Designing a minibinder against a DNA-binding protein from Bacillales

A protein surface that mixes nonpolar side chains, exposed loop backbone and charged groups poses a chemical problem. Covering nonpolar atoms is generally favorable, but stripping water from polar ones has a cost unless they find new partners. The site considered here, on a DNA-binding protein from Bacillales, presented such a mixture to a helical minibinder of 78 residues.

Target sequence, possibly a single domain of the protein: MANGTIIIPGMGDQTDADKISRALHDTWGIRSAEVALDRKEAVVAYDELAASMRDFQQAVLDLGFEIKTGDGESIESFHDWHLEDK

Starting binder sequence: SSVERLRRIIAYGMERYLETGDEREISKKFFNSLKRRGFDPDELERFIEENFPYLLDSPAGRVLLEAIEQYVAAKRAQ

In silico complex, binder last:
């Protein structure tokens, strides 16, 4: 079980927060999500065997929001998933 | 590796099945996860047949396999 924070400066109202919460809860691997409008952030708890923070970050990016990590690093979007070549 | 990644994704679904028993929710969310990840349908089907033959051996596995089959069919119909 792992936790992570996504900073979402563009989350402007409760409608945005609800969209973000729904997208996070619909992402495979999620255990819980807390979206805080007043702090412009989302905290996720997830199964690290099934997902990584990139999955949740991409779910928020797909809604059209910019994001930052809880430690201030910028995050690139996932590229399309393909089964790897050796 | 890709097999290890799929194993982790499948294990989460098996656990969710044991926790909730909600086949419709699991099938829907797994299908959407496959769609978001953009798996090539022919590669996915081959990987599952080669590496996860035991999905047919349990109710939870059959729910996940059904979602995989629906995803493959949807991508091929496009």

The structures and the effects on binding described here all came from computation, and none was measured. Each mutant was made from the best design so far, called the parent sequence, and was compared with it.

1. Changing Y to A at position 12, in the binder's first helix, decreased predicted affinity. Neither the starting design nor the mutant could be placed reliably on the target, so no particular contact explained the difference. Alanine lacks the broad ring of tyrosine, and a loss of packing surface was one possible cause. The starting design remained the parent sequence.

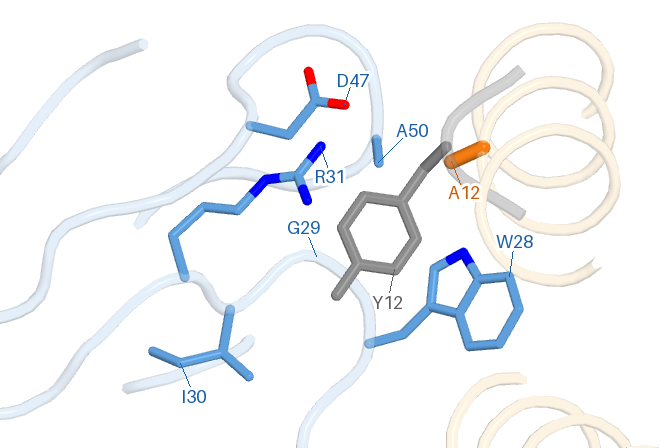
Y to A at binder position 12, with the old side chain in gray, the new one in orange, and target W28, G29, I30, R31, D47 and A50 in blue. Only one of the repeated predictions is pictured each time, with dashes for its possible hydrogen bonds; the text goes by what most predictions agree on, which may be fewer bonds.

2. The change of K to R at position 28, in the second helix, was predicted to improve binding. Where the parent had no dependable binding geometry, the mutant showed a salt bridge from binder R28 to target D26. Both lysine and arginine are positive, so the gain probably came from the longer reach of arginine or from its flat guanidinium group, which pairs well with a carboxylate. This mutant became the parent sequence.

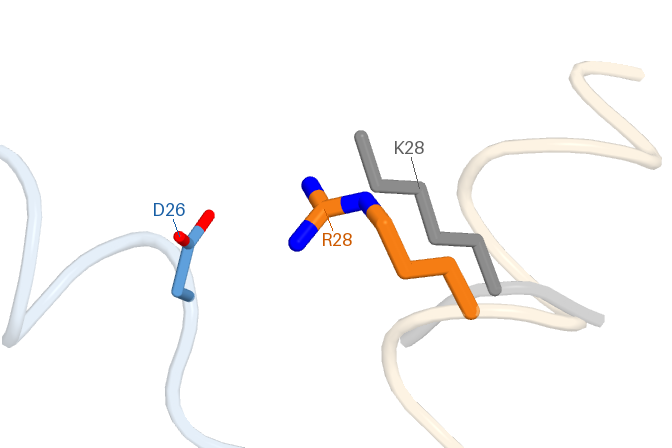
K to R at binder position 28, shown with target D26.

3. With R changed to H at position 8, in the first helix, predicted affinity increased greatly. The old and new side chains both rested against target L49, so the contacts alone did not account for so large a gain. A compact, mostly uncharged ring may have suited the space beside that leucine better than a long, flexible cation. H8 joined R28 in the parent sequence.

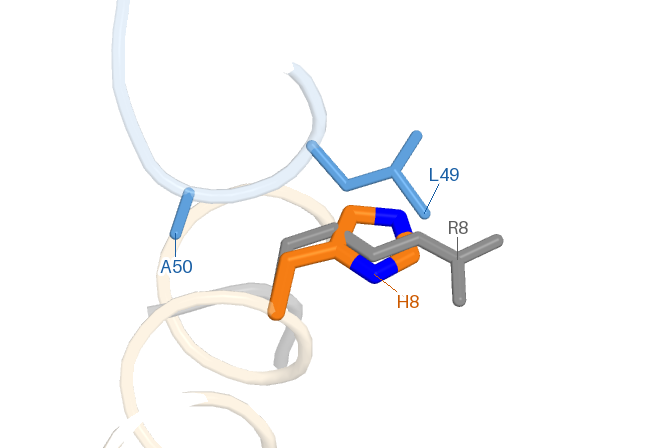
R to H at binder position 8, shown with target L49 and A50.

4. The mutant with R to N at position 28 ranked worse. Binder R28 had formed a salt bridge with target D26, whereas asparagine made no lasting contact with the target. A short, neutral amide presumably lacked both the reach and the charge to engage the aspartate. The parent sequence kept its arginine.

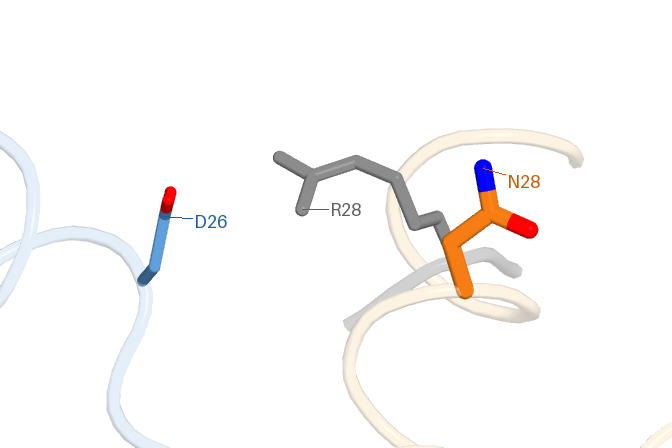
R to N at binder position 28, shown with target D26.

5. Changing F to Q at position 30, in the second helix, was predicted to be strongly deleterious. Binder F30 had lain against the indole ring of target W28, and with glutamine the binder no longer had a well-defined position on the target. A polar amide was probably a poor substitute for a phenyl ring in covering the tryptophan. The change was discarded.

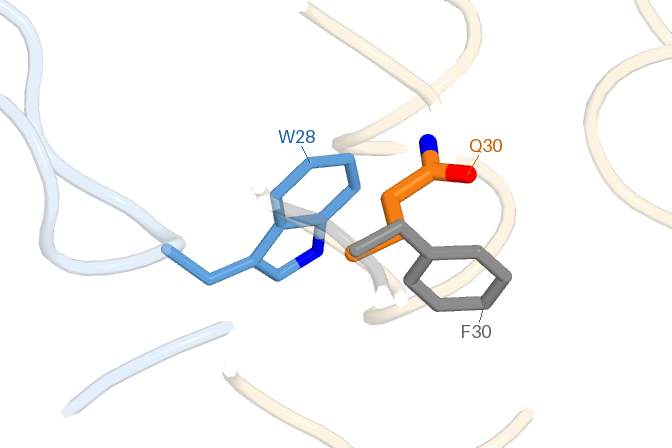
F to Q at binder position 30 beside target W28, with the mutant overlaid on the parent's pose.

6. Three changes came together, Y to R at position 12, E to D at position 15 and R to I at position 36, and predicted affinity fell sharply. In the parent, binder Y12 had packed against target W28, G29, I30, R31, D47 and A50, and had hydrogen bonded to the backbone of G29 and I30. Binder E15 had paired with target R31 while lying near the like charge of target D47, and binder R36 had only grazed target D55, A59 and D62. The mutant's placement was uncertain. Losing the well-surrounded ring seemed the likeliest cause, although the three effects could not be separated. None of the changes was kept.

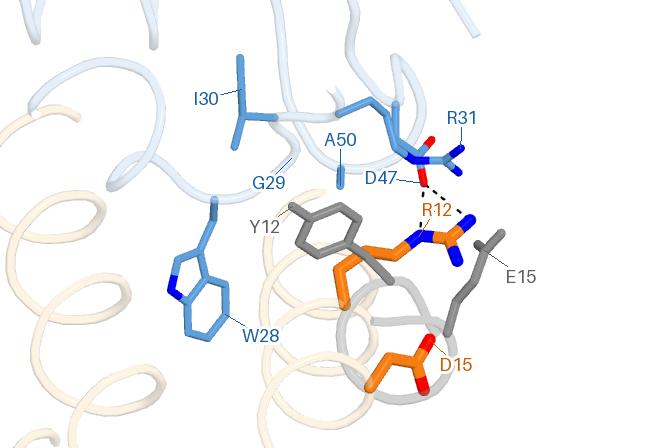
Y to R at binder position 12 and E to D at position 15, shown with target W28, G29, I30, R31, D47 and A50.

7. On its own, Y to T at position 12 was predicted to impair binding severely. The packing and backbone hydrogen bonds of the tyrosine gave way to a complex with no reliable arrangement. Threonine also carries a hydroxyl, but on a short, branched side chain that probably could neither fill the ring's space nor reach the target backbone. The parent sequence stood.

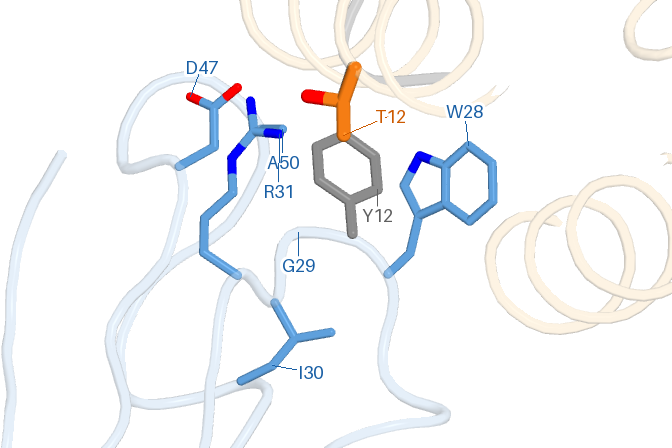
Y to T at binder position 12 among target W28, G29, I30, R31, D47 and A50, with the mutant overlaid on the parent's pose.

8. A mutant combining K to H at position 29, F to Y at position 30 and L to Y at position 64 ranked far worse. All three original side chains had touched target W28, with binder L64 reaching it from the fifth helix. Binder K29 had also made a salt bridge with target D26 and a hydrogen bond to the backbone of target H25. No trustworthy geometry emerged for the mutant. Histidine may have failed to replace the lysine's charge, or the larger, more polar tyrosines may have crowded the tryptophan. The whole set was dropped.

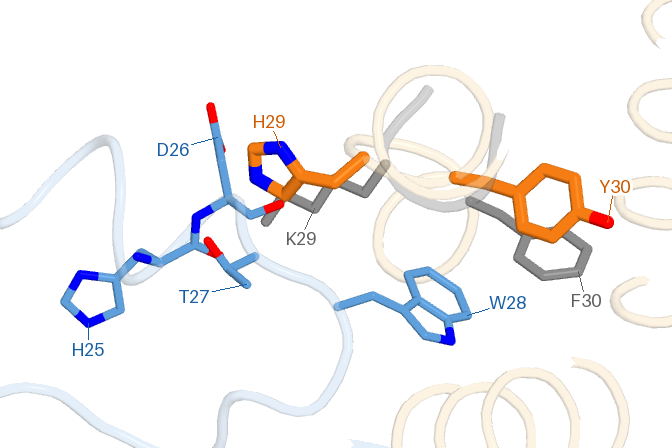
K to H at binder position 29 and F to Y at position 30 near target H25, D26, T27 and W28, with the mutant overlaid on the parent's pose.

9. Changing H to Y at position 8, Y to W at position 12 and L to M at position 64 greatly decreased predicted affinity. In the parent, binder H8 had met target L49, binder Y12 had lain across target W28 and its neighbors, and binder L64 had touched the same tryptophan. The mutant could not be positioned with confidence. Two rings had grown at once, so crowding was plausible, but no single change could be blamed. The parent sequence was retained.

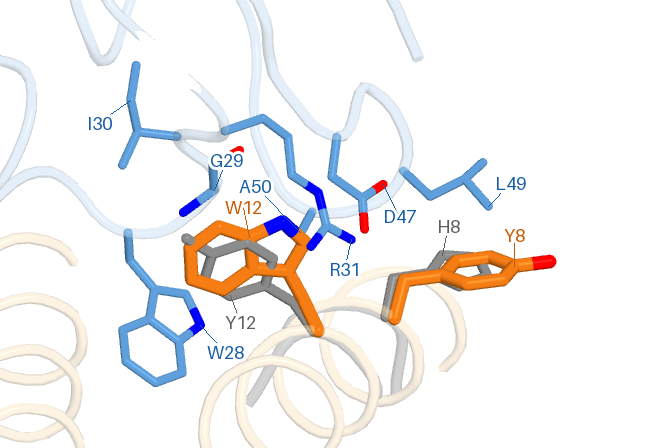
Y to W at binder position 12 and H to Y at position 8, shown with target W28, G29, I30, R31, D47, L49 and A50.

10. The combination of Y to F at position 12, E to D at position 25 and R to A at position 37 was predicted to be deleterious. Binder F12 packed against the same target residues as tyrosine but lacked its hydrogen bonds. Binder D25, like the glutamate before it, left a negative charge near target D26, and binder A37 gave up the arginine's hydrogen bond to the backbone of target A50. The binder also shifted: its R16 moved away from target R31 and bonded to the backbone of target I30, while its K29 lost the bond to target H25. The net loss of hydrogen bonding may have caused the decline, and the changes were not carried forward.

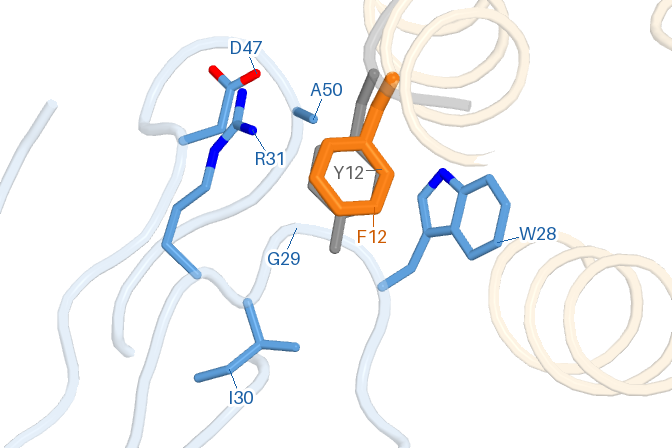
Y to F at binder position 12, shown with target W28, G29, I30, R31, D47 and A50.

11. When H was changed to I at position 8, the mutant ranked far worse. Histidine had leaned on target L49, whereas isoleucine left the binding mode unresolved. A neighboring leucine was evidently not enough to make any nonpolar side chain suitable. Since histidine had also outranked arginine, its small size, flat shape or polar edge may have mattered, and it stayed in the parent sequence.

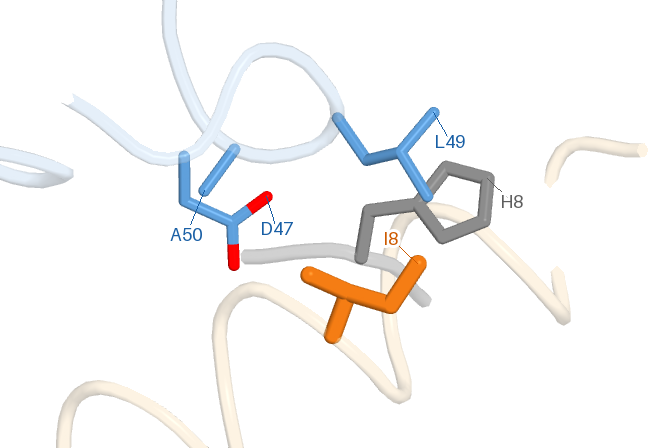
H to I at binder position 8, shown with target D47, L49 and A50.

12. The combination of Y to F at position 12, R to I at position 16 and S to A at position 33 was predicted to be beneficial. Binder F12 lost the hydroxyl's hydrogen bonds and the contact with target R31, but still covered target W28, G29, I30, D47 and A50. Binder R16 had held a positive charge near target R31, which the neutral I16 merely brushed. Binder A33 sat against target W28 as serine had, but with a nonpolar side chain that also favors helices. Elsewhere, binder I9 gained contact with target A50, and binder R37 formed a salt bridge with target D55. Less repulsion and a less polar setting for the tryptophan were both reasonable explanations, though neither was tested alone. All three changes entered the parent sequence.

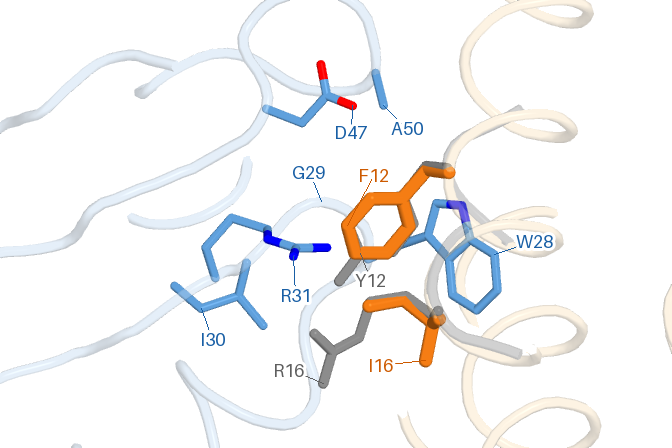
Y to F at binder position 12 and R to I at position 16, shown with target W28, G29, I30, R31, D47 and A50.

13. Changing I to R at position 9, I to V at position 10 and F to R at position 52 left predicted affinity about the same. Binder R9 preserved the isoleucine's packing against target W28 and A50, perhaps through its hydrocarbon stem, along with the backbone hydrogen bond to the tryptophan. Binder positions 10 and 52 had no persistent target contact before or after. As the binder shifted, its R5 gained contact with target D85 and its K29 lost the hydrogen bond to target H25. The parent sequence was left as it was.

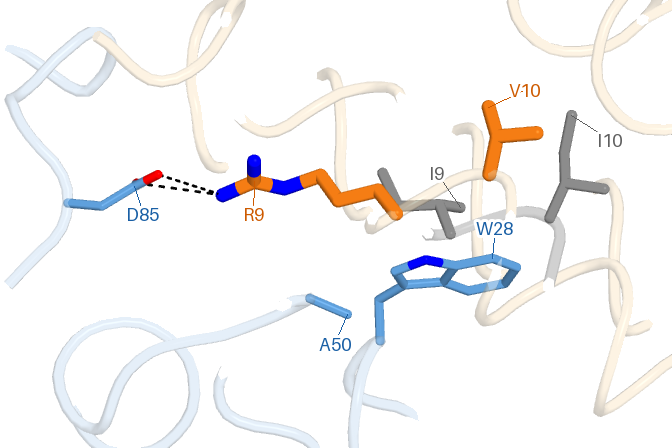
I to R at binder position 9 and I to V at position 10, shown with target W28, A50 and D85.

14. The change of N to K at position 32, in the second helix, was predicted to be essentially neutral. Asparagine had made no stable contact, and lysine only skimmed target D26 without forming a salt bridge. Simply adding a positive charge near that aspartate seemed to offer little, possibly because binder R28 and K29 already engaged it. The change was not adopted.

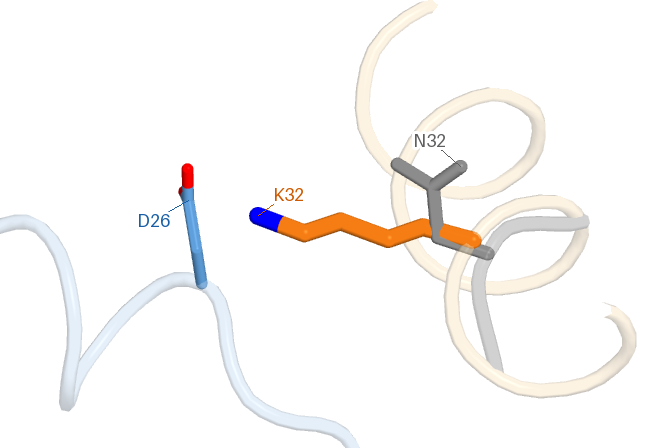
N to K at binder position 32 near target D26, with the parent overlaid on the mutant's pose.

15. Together, R to K at position 5, R to P at position 28 and F to W at position 30 were predicted to impair binding greatly. Binder R5 had made only a glancing contact with target L49, but binder R28 had paired with target D26, and binder F30 had pressed against target W28. The mutant had no convincing placement. Proline removed a charge and may have distorted the second helix, while tryptophan may have been too bulky, but their shares of the loss were unknown. The parent sequence was kept.

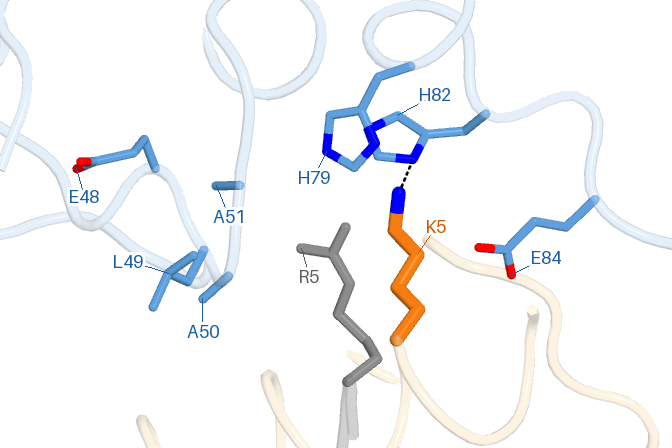
R to K at binder position 5, shown with target E48, L49, A50, A51, H79, H82 and E84.

16. Changing F to V at position 12 produced a large decrease in predicted affinity. Valine still touched target W28 but no longer reached target G29, I30, D47 or A50. The binder moved, and its E19 lost a salt bridge with target R31. Taken with the alanine and threonine mutants, this suggested that the position needed a broad ring to span the two target loops. F12 remained in the parent sequence.

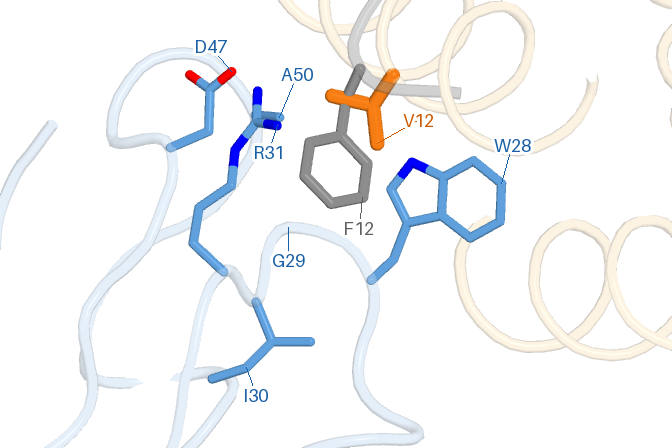
F to V at binder position 12, shown with target W28, G29, I30, R31, D47 and A50.

17. The mutant carrying K to A at position 29 ranked worse. Alanine kept a contact with target W28 but lost the lysine's packing and salt bridge with target D26, as well as its hydrogen bond to the backbone of target H25. Lysine appeared to do two jobs, laying its hydrocarbon chain along the tryptophan while its charged tip served the polar groups nearby. It was retained.

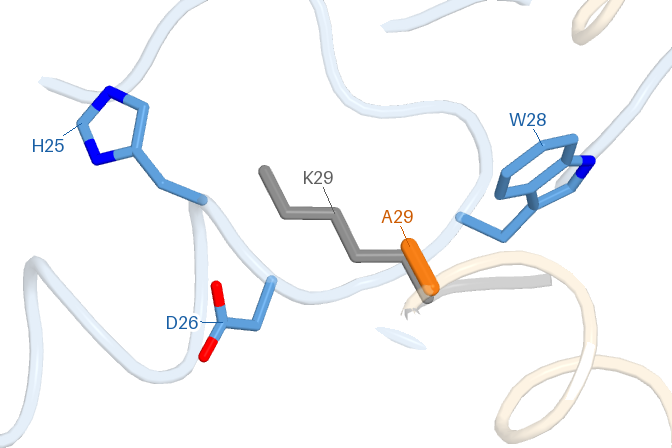
K to A at binder position 29, shown with target H25, D26 and W28.

The best design overall was mutant 12, which ranked far better than the start and had a confidently predicted interface. It carried R to H at position 8, Y to F at position 12, R to I at position 16, K to R at position 28 and S to A at position 33.

Final binder sequence: SSVERLRHIIAFGMEIYLETGDEREISRKFFNALKRRGFDPDELERFIEENFPYLLDSPAGRVLLEAIEQYVAAKRAQ

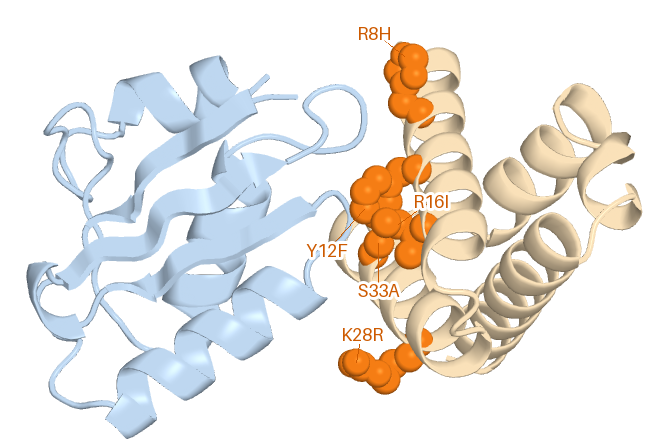
The whole final complex, with the target in pale blue, the binder in pale orange, and the side chains that differ from the start as orange spheres.

For this target, the predictions favored a nonpolar enclosure around its W28, built from binder I9, F12, I26, F30, A33 and the stem of K29. They preferred a six-membered aromatic ring at binder position 12, where a hydroxyl was dispensable in the best design, along with phenylalanine at position 30 and histidine at position 8, beside target L49. Around this center they favored long, positive side chains at binder positions 28 and 29, facing target D26. Further modelled salt bridges, never tested individually, joined binder E19, R36 and R37 to target R31, D62 and D55, respectively. A neutral residue at binder position 16, near target R31, also belonged to the favored combination.

The predictions argued against small side chains at binder position 12, glutamine at position 30, isoleucine or arginine at position 8, and the loss of either positive charge beside target D26. Larger rings at binder positions 8, 12 and 30, and proline in the second helix, were disfavored with less certainty, because they appeared only alongside other changes.